User: The target is the small subunit of Escherichia coli acetolactate synthase isozyme 1.

Target sequence: MQNTTHDNVILELTVRNHPGVMTHVCGLFARRAFNVEGILCLPIQDSDKSHIWLLVNDDQRLEQMISQIDKLEDVVKVQRNQSDPTMFNKIAVFFQ

Starting binder: PSKAEFRQALKEVIEELGGEVTEKELDQITDQIVENIRLGRYSLEYLMEHHNSIIFLSKKFNQ

The predicted pose of the binder on its target:
Amino acid sequence: MQNTTHDNVILELTVRNHPGVMTHVCGLFARRAFNVEGILCLPIQDSDKSHIWLLVNDDQRLEQMISQIDKLEDVVKVQRNQSDPTMFNKIAVFFQ
Amino acid sequence: PSKAEFRQALKEVIEELGGEVTEKELDQITDQIVENIRLGRYSLEYLMEHHNSIIFLSKKFNQ
Repeated sequence: MQNTTHDNVILELTVRNHPGVMTHVCGLFARRAFNVEGILCLPIQDSDKSHIWLLVNDDQRLEQMISQIDKLEDVVKVQRNQSDPTMFNKIAVFFQ
Repeated sequence: PSKAEFRQALKEVIEELGGEVTEKELDQITDQIVENIRLGRYSLEYLMEHHNSIIFLSKKFNQ
């Protein structure tokens, strides 16, 4: 069942903690009018890197977007996270 | 919703994503996120300007 009304995807990035990295990542989505519905950024302990999880809509352009993210200098790794995107609902209710 | 309820929900989300967090780290992250929400520091524009933001989830991005 691939055709649903609430398809979201989690992208997982590993990034270097350099000024402007979040701007570059979010800017790619904004320039393409691609909605970002949530962001979780956690530093990786004892390193100069962070995890970034992005909750975004599943869109035909997503594979192109992943390729563009992978080309950013400060992005070490980008991949789809296989977790259920609705898990973010557990914390999203607190933003109301 | 209480801060304690948010902390527990955050812990569950981090663990399901494959992240690891100590109880001390979770306390610190929870405090920072709650403060950022209180101060209105959760917009996409704010995140793009500040490299040490930890979390934002907002239905504003669905508008």

Every structure and outcome here reflects a computer prediction of the interface, not a laboratory measurement.

Binder Ile37 touches target Phe95, and binder Leu44 touches target Cys26. Suppose someone swaps in Ile37 to Val and Leu44 to Tyr. Is that an upgrade?

Reply: No, more of a predicted wash, so the start remains the working design. Val37 still reaches target Phe95, but Tyr44 finds no steady partner. The binder shifts, and new contacts elsewhere may compensate.

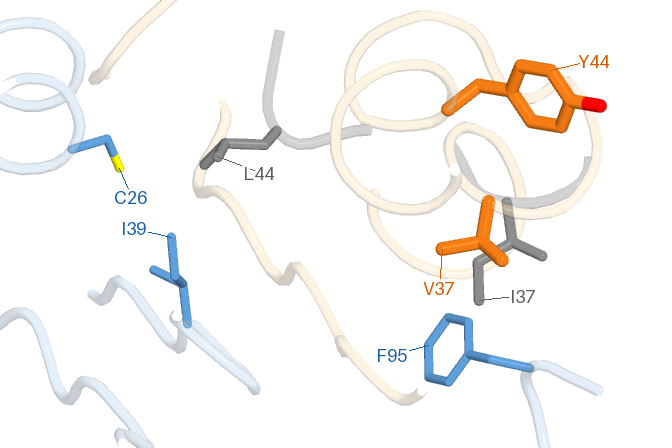
Ile37 to Val and Leu44 to Tyr (old side chains gray, new orange) near target Cys26, Ile39 and Phe95 (blue). Only one of the repeated predictions is pictured each time, with dashes for its possible hydrogen bonds; the description keeps to bonds found in a majority of the models.

User: Binder Phe6 touches target Ile91 and Phe94, binder Ile55 touches target Leu40 and Ile91, and binder Ile33 lacks a steady partner. Before I order Phe6 to Leu, Ile33 to Met and Ile55 to Phe, do they hurt binding?

Reply: No, they are predicted to help, and all three enter the working design. Leu6 keeps target Phe94, Met33 grazes target Leu40 and Phe95, and Phe55 meets target Ile39 while pairing backbones with Cys41. Better strand pairing may contribute, though no mutation is tested alone.

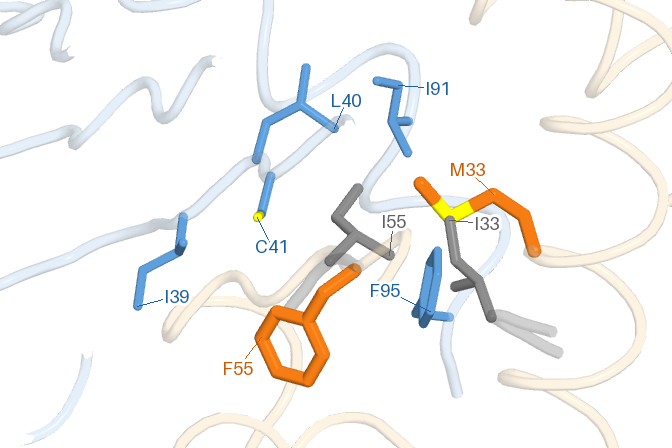
Ile55 to Phe and Ile33 to Met near target Ile39, Leu40, Cys41 and Phe95.

User: Binder Ala9 touches target Lys90; binder Leu44 grazes target Cys26 and Ile39. Predict how Ala9 to Met and Leu44 to Gln affect complex formation.

Reply: It is predicted to be strongly disfavoured. Met9 adds target Phe94 and Gln44 hydrogen-bonds to target Cys26, but binder Glu12 loses its salt bridge to target Lys90. Methionine may crowd the first helix's contact face.

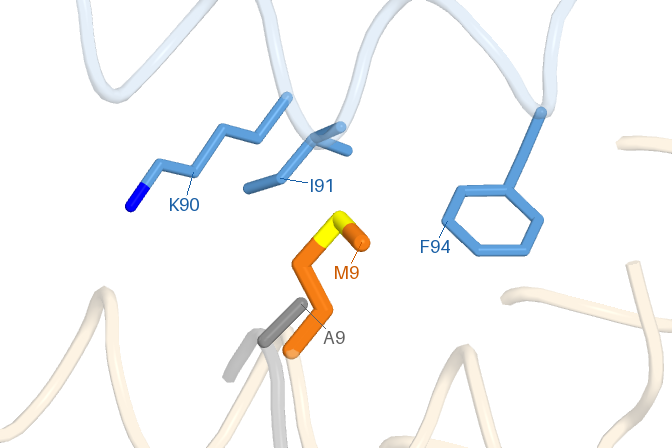
Ala9 to Met near target Lys90, Ile91 and Phe94.

User: Binder Ser2 grazes target Phe94; binder His51 touches target Asn17, His18 and Pro19. If the working design acquires Ser2 to Glu and His51 to Trp, which way does binding move?

Reply: Downward, the prediction says. Glu2 rests on target Phe94, and Trp51 reaches target Val15, Val21 and Met22. Contacts with target Leu42 disappear, so the large ring may displace other packing.

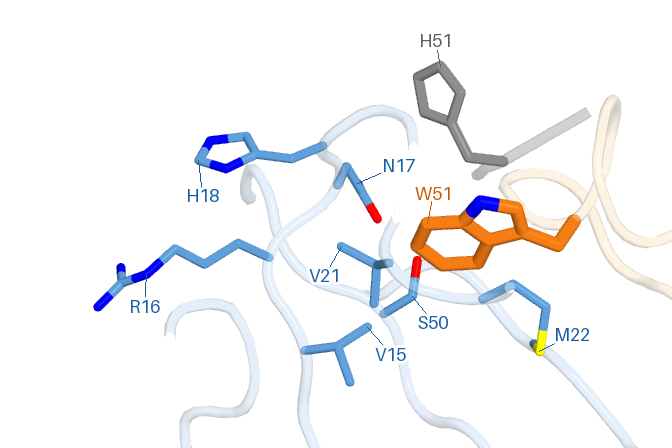
His51 to Trp near target Val15, Asn17, Val21 and Met22.

User: Binder Ile29 touches target Leu42, binder Leu57 pairs with target Ile39, and binder Lys60 grazes target Asn89. How would Ile29 to Leu, Leu57 to Tyr and Lys60 to His change the interaction?

Reply: No real change is predicted, so none is kept. Leu29 retains target Leu42, Tyr57 adds target Gly38, and His60 makes only glancing contacts. The preserved packing and pairing may explain the tie.

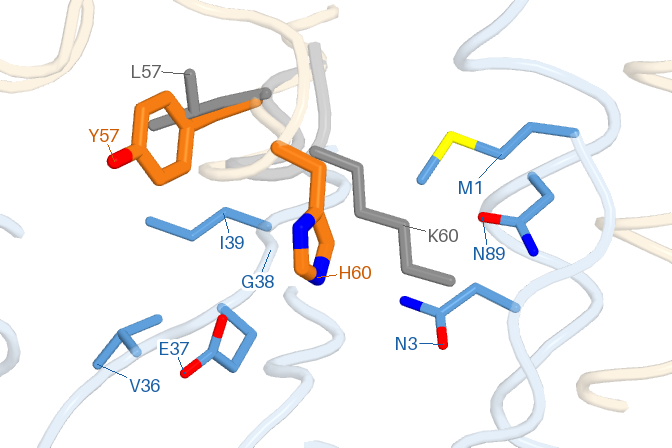
Leu57 to Tyr and Lys60 to His near target Glu37, Gly38 and Ile39.

User: Binder Leu6, Leu10 and Ile37 together cover target Ile91, Phe94 and Phe95. Would Leu6 to Tyr, Leu10 to Tyr and Ile37 to Phe be an upgrade?

Reply: No, a large predicted downgrade. Tyr6 keeps target Phe94 and Tyr10 adds target Leu40, but Phe37 loses target Phe95 as the binder moves. Three rings together probably overfill this hydrophobic patch.

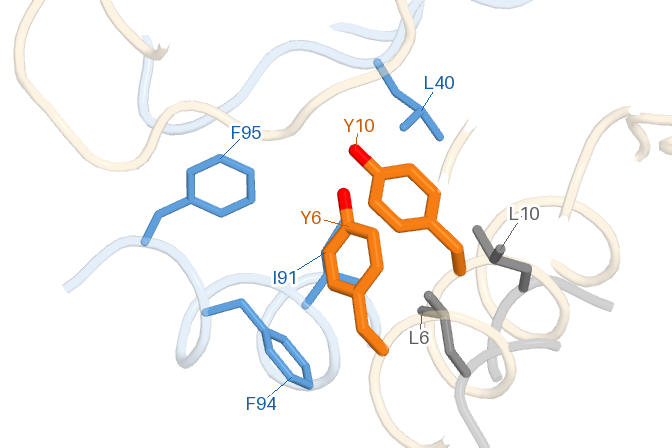
Leu10 to Tyr and Leu6 to Tyr near target Leu40, Ile91 and Phe94.

User: Binder Glu25 touches target Gln45; binder Met48 touches target Met22 and Thr23. Before I order Glu25 to Tyr and Met48 to Tyr, do they hurt?

Reply: No, they are computed as essentially neutral, and neither is kept. Tyr25 hydrogen-bonds to target Pro43's backbone and Tyr48 adds target Cys26. Losses at target Asn17 and His18 may cancel those gains.

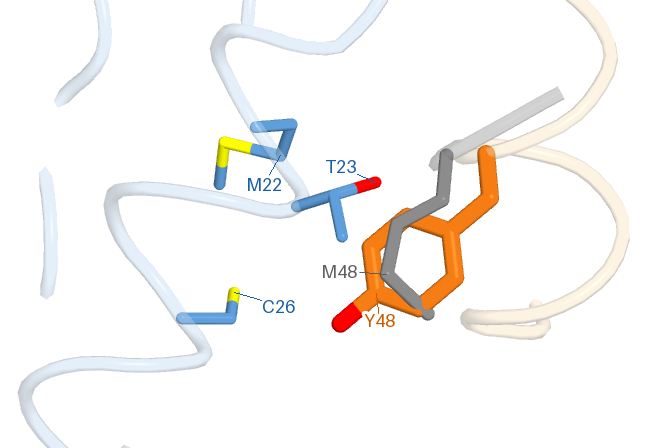
Met48 to Tyr near target Met22, Thr23 and Cys26.

User: Binder Val13 sits against target Met87, Lys90 and Ile91. Predict complex formation with Val13 to Leu, plus Met48 to Phe beside target Met22 and Thr23.

Reply: It is predicted to be disfavoured. Leu13 meets target Met87 and Phe88, and Phe48 trades target Thr23 for Cys26. The binder shifts, perhaps because leucine pushes its first helix away from target Lys90.

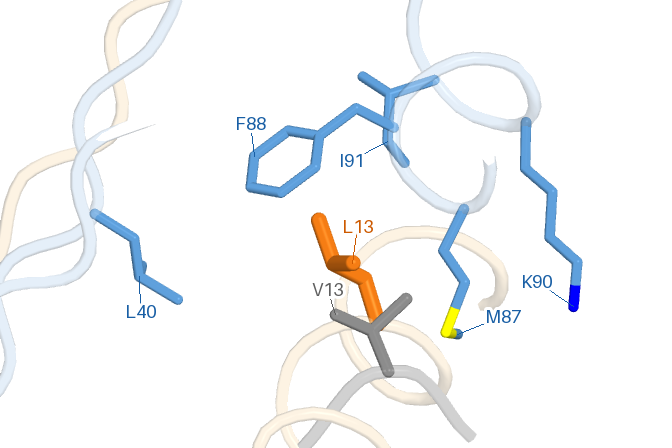
Val13 to Leu near target Met87, Phe88, Lys90 and Ile91.

User: Binder Asn52 hydrogen-bonds to target Asn17, binder Ser53 grazes target Cys41 and Pro43, and binder Phe61 touches target Phe95. With Asn52 to Asp, Ser53 to Leu and Phe61 to Ala, where does binding go?

Reply: Downward, by prediction. Asp52 loses target Asn17, Leu53 leans on target Leu42 and Pro43, and Ala61 brushes target Glu37. Leu53 may compete with binder Ile29, which loses target Leu42.

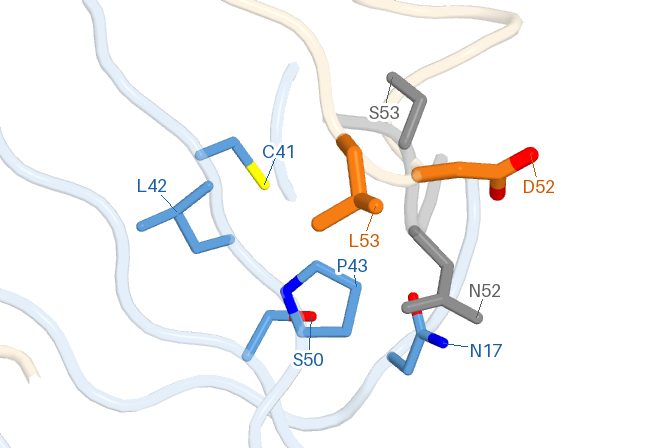
Asn52 to Asp and Ser53 to Leu near target Asn17, Leu42 and Pro43.

User: Binder Leu57 pairs backbones with target Ile39. How would Leu57 to Ile, with Ser53 to Gly beside target Cys41 and Pro43, change the interaction?

Reply: They are expected to weaken it. Gly53 only skims target Cys41, and Ile57's backbone bond moves to target Gly38. Branching close to the backbone may disturb strand alignment, or glycine may loosen the loop.

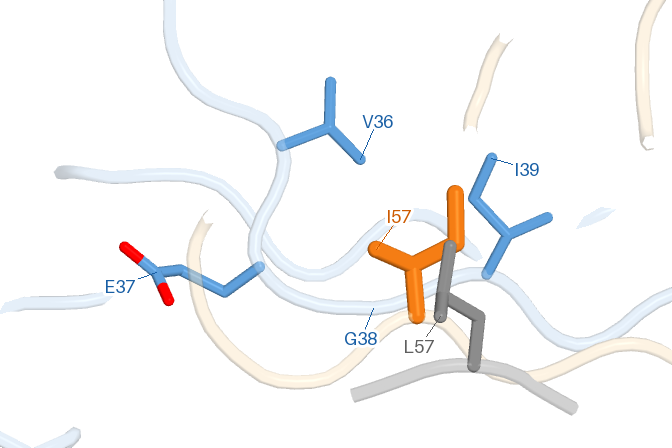
Leu57 to Ile near target Gly38 and Ile39.

User: Binder Ile37 touches target Phe94 and Phe95, while binder Asn52 and Ser53 adjoin target Asn17, Cys41 and Pro43. Would Ile37 to Met, Asn52 to Phe and Ser53 to Tyr be an upgrade?

Reply: No, a steep predicted downgrade. Met37 keeps both partners, but Phe52 leaves target Asn17, and both new aromatic residues pair backbones with target Cys41. The bulkier loop may drive the accompanying shift in the binder's position.

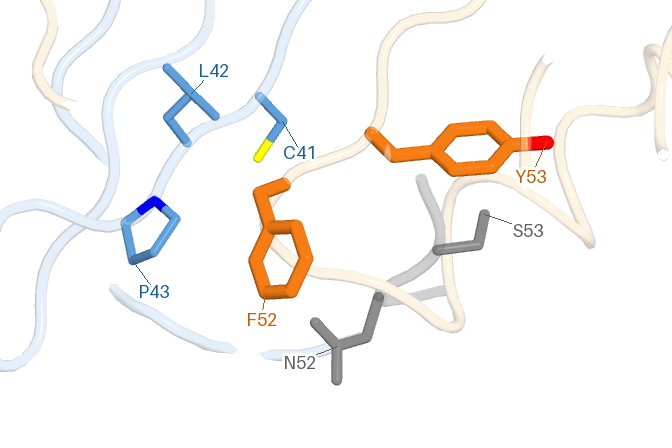
Asn52 to Phe and Ser53 to Tyr near target Cys41, Leu42 and Pro43, with the old binder overlaid on the new pose.

User: Binder Leu17 touches target Ile10, Trp53 and Met87; binder Leu6 and Ile37 share target Phe94. Before I order Leu6 to Ile, Leu17 to His and Ile37 to Val, do they hurt?

Reply: Yes, predicted binding suffers badly. No reliable arrangement emerges, so new contacts are unknown. Polar histidine in a hydrophobic pocket is a plausible cause, but this round doesn't isolate it.

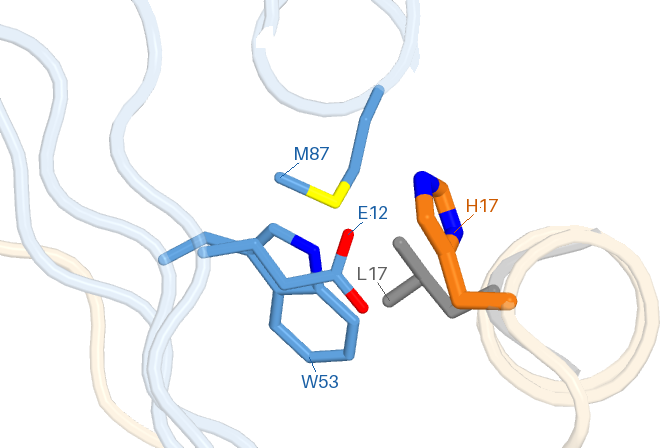
Leu17 to His near target Glu12, Trp53 and Met87, with the old binder overlaid on the new pose.

User: Binder Ile37 and Phe61 share target Phe95, and the former also touches target Phe94. Predict complex formation with Ile37 to Phe and Phe61 to Met.

Reply: It is predicted to be about unaffected, so the working design stands. Phe37 keeps target Phe95, and Met61 touches target Ala92 and Phe95. Hydrophobic coverage probably stays comparable.

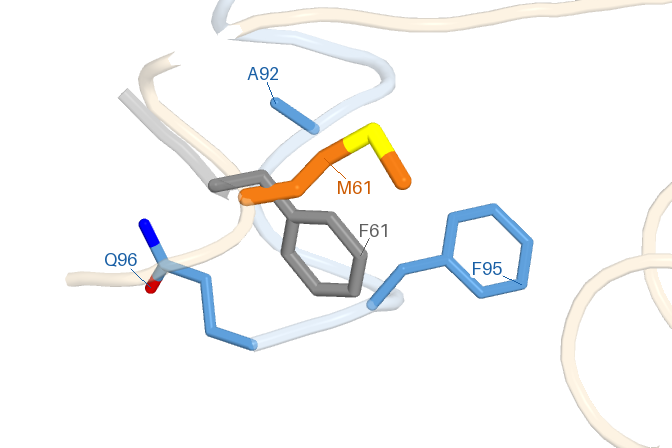
Phe61 to Met near target Ala92, Phe95 and Gln96.

User: Binder Ala9 touches target Lys90; binder Phe55 meets target Ile39 and Cys41. With Ala9 to Tyr and Phe55 to Met, which way does binding move?

Reply: Down, in the prediction. Tyr9 adds target Phe94, while Met55 turns to target Phe88, Ile91 and Phe95 as the binder repositions. Crowding at position 9 or lost pairing at 55 could be responsible.

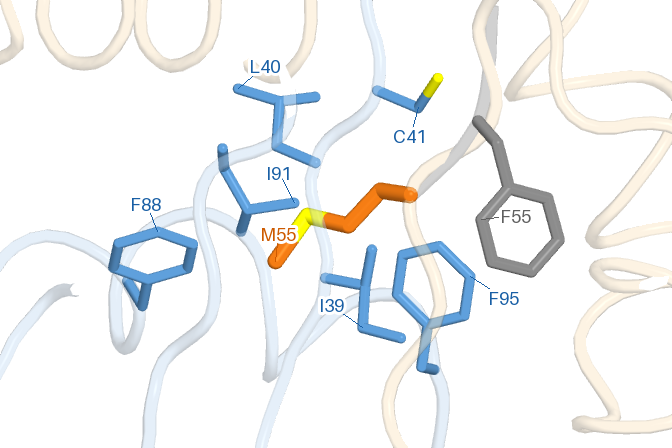
Phe55 to Met near target Ile39, Cys41, Phe88 and Ile91.

User: Binder Ile54 touches target Pro43; binder Leu57 pairs with target Ile39. How would Ile54 to Thr and Leu57 to Tyr change the interaction?

Reply: They are predicted to strengthen it, and both join the working design. Thr54 skims target Cys41 through Pro43, while Tyr57 keeps the pairing and adds target Gly38. Polar threonine may suit a lightly buried site, but since Tyr57 also appears in a neutral round, credit stays with the pair.

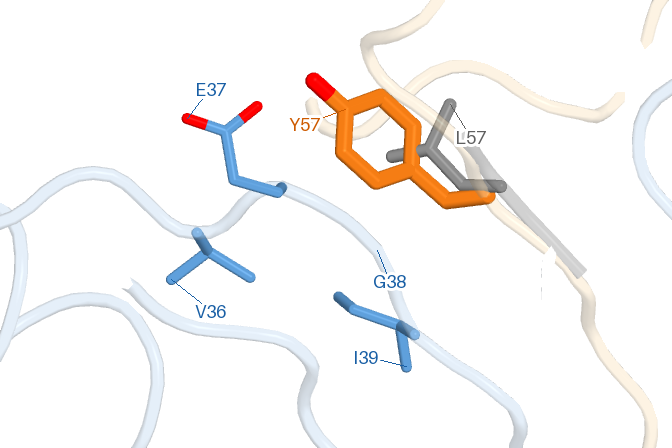
Leu57 to Tyr near target Glu37, Gly38 and Ile39.

User: Binder Glu5 touches target Phe94, binder Val13 touches target Met87, Lys90 and Ile91, and binder His51 hydrogen-bonds to target Asn17. Would Glu5 to Asp, Val13 to Ala and His51 to Pro be an upgrade?

Reply: No, a predicted downgrade. Asp5 retains target Phe94, but Ala13 keeps only target Ile91, and Pro51 only target His18. Alanine probably underfills its site, and proline lacks histidine's hydrogen-bonding groups.

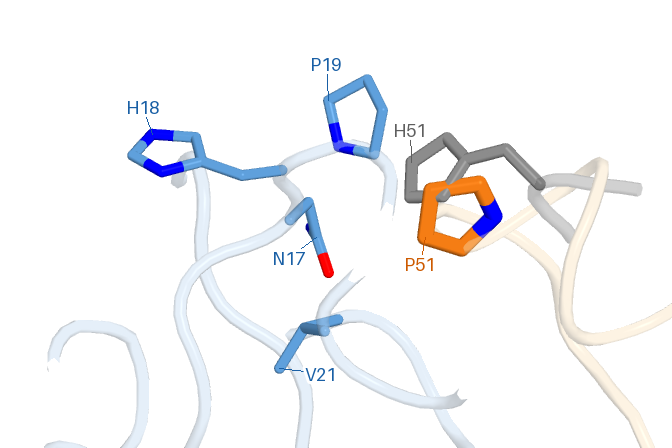
His51 to Pro near target Asn17, His18 and Pro19.

User: Binder Glu16 meets target Ser83, Met87 and Lys90, binder Ser53 pairs backbones with target Leu42, and binder Thr54 grazes target Pro43. Before I order Glu16 to Asn, Ser53 to Glu and Thr54 to Pro, do they hurt?

Reply: No, the prediction is essentially neutral, and none carries forward. Asn16 trades a salt bridge with target Lys90 for another hydrogen bond to Ser83. Glu53 loses the pairing while Pro54 settles against target Pro43, so the exchanges may balance.

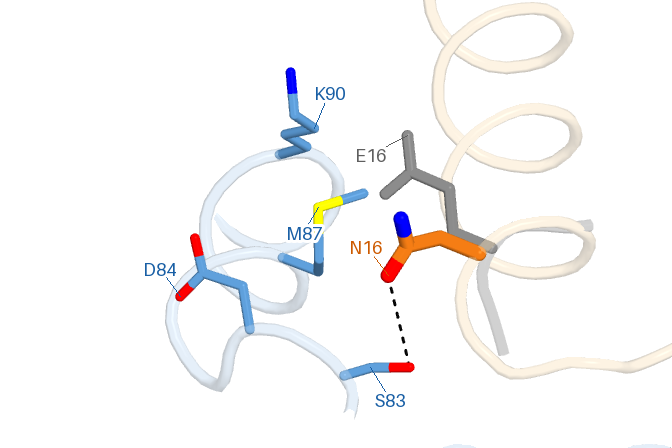
Glu16 to Asn near target Ser83, Met87 and Lys90.

User: Binder Ser53 meets target Leu42 and Pro43; binder Phe61 now touches target Gln96. Predict complex formation with Ser53 to Pro and Phe61 to Ala.

Reply: It is predicted to be favoured, and both are kept. Pro53 brushes target Cys41 and Pro43, Ala61 touches target Phe95, and binder Asn52 gains hydrogen bonds to target Arg16 and Asn17. Proline may steady the loop, though its effect isn't isolated.

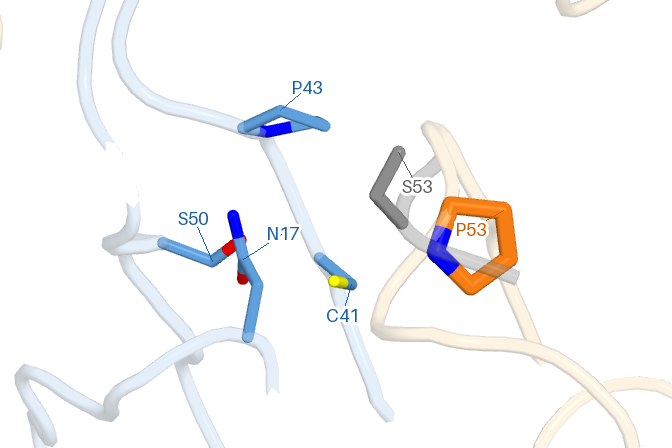
Ser53 to Pro near target Asn17, Cys41 and Pro43.

User: Which design ranks highest, and what does this target want?

Reply: The best, predicted to bind far better than the start, is: PSKAELRQALKEVIEELGGEVTEKELDQITDQMVENIRLGRYSLEYLMEHHNPTFFYSKKANQ

It carries Phe6 to Leu, Ile33 to Met, Ser53 to Pro, Ile54 to Thr, Ile55 to Phe, Leu57 to Tyr and Phe61 to Ala.

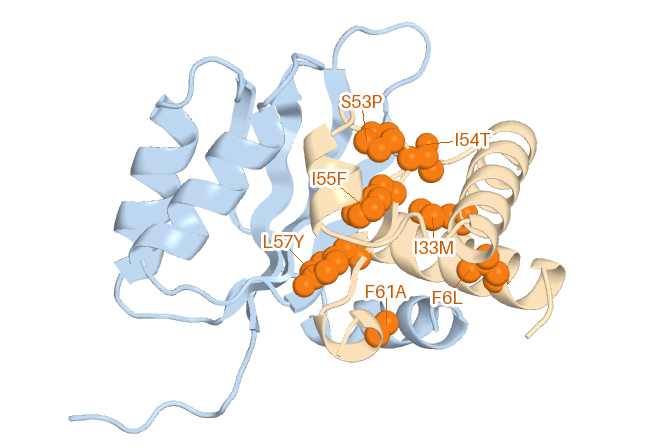
The final complex, with the target pale blue, the binder pale orange and changed side chains as orange spheres.

The predictions favour moderately sized hydrophobic residues against target Met87, Ile91, Phe94 and Phe95: binder Leu6, Leu10, Val13 and Ile37. They also favour small binder Ala9 beside target Lys90, and binder Leu17 against target Ile10 and Trp53.

Along the target's strand, they favour aromatic binder Phe55 and Tyr57 pairing backbones with target Cys41 and Ile39, with binder Phe56 between them packed against target Leu40 and Phe88. In the preceding binder loop, they favour polar His51 and Asn52 followed by compact Pro53 and Thr54.

Because the mutations come in groups, single-position advice is inference. Still, the predictions argue against bulk at binder position 9, resizing 13, histidine at 17, simultaneous rings at 6, 10 and 37, and large hydrophobic residues at 51 through 53.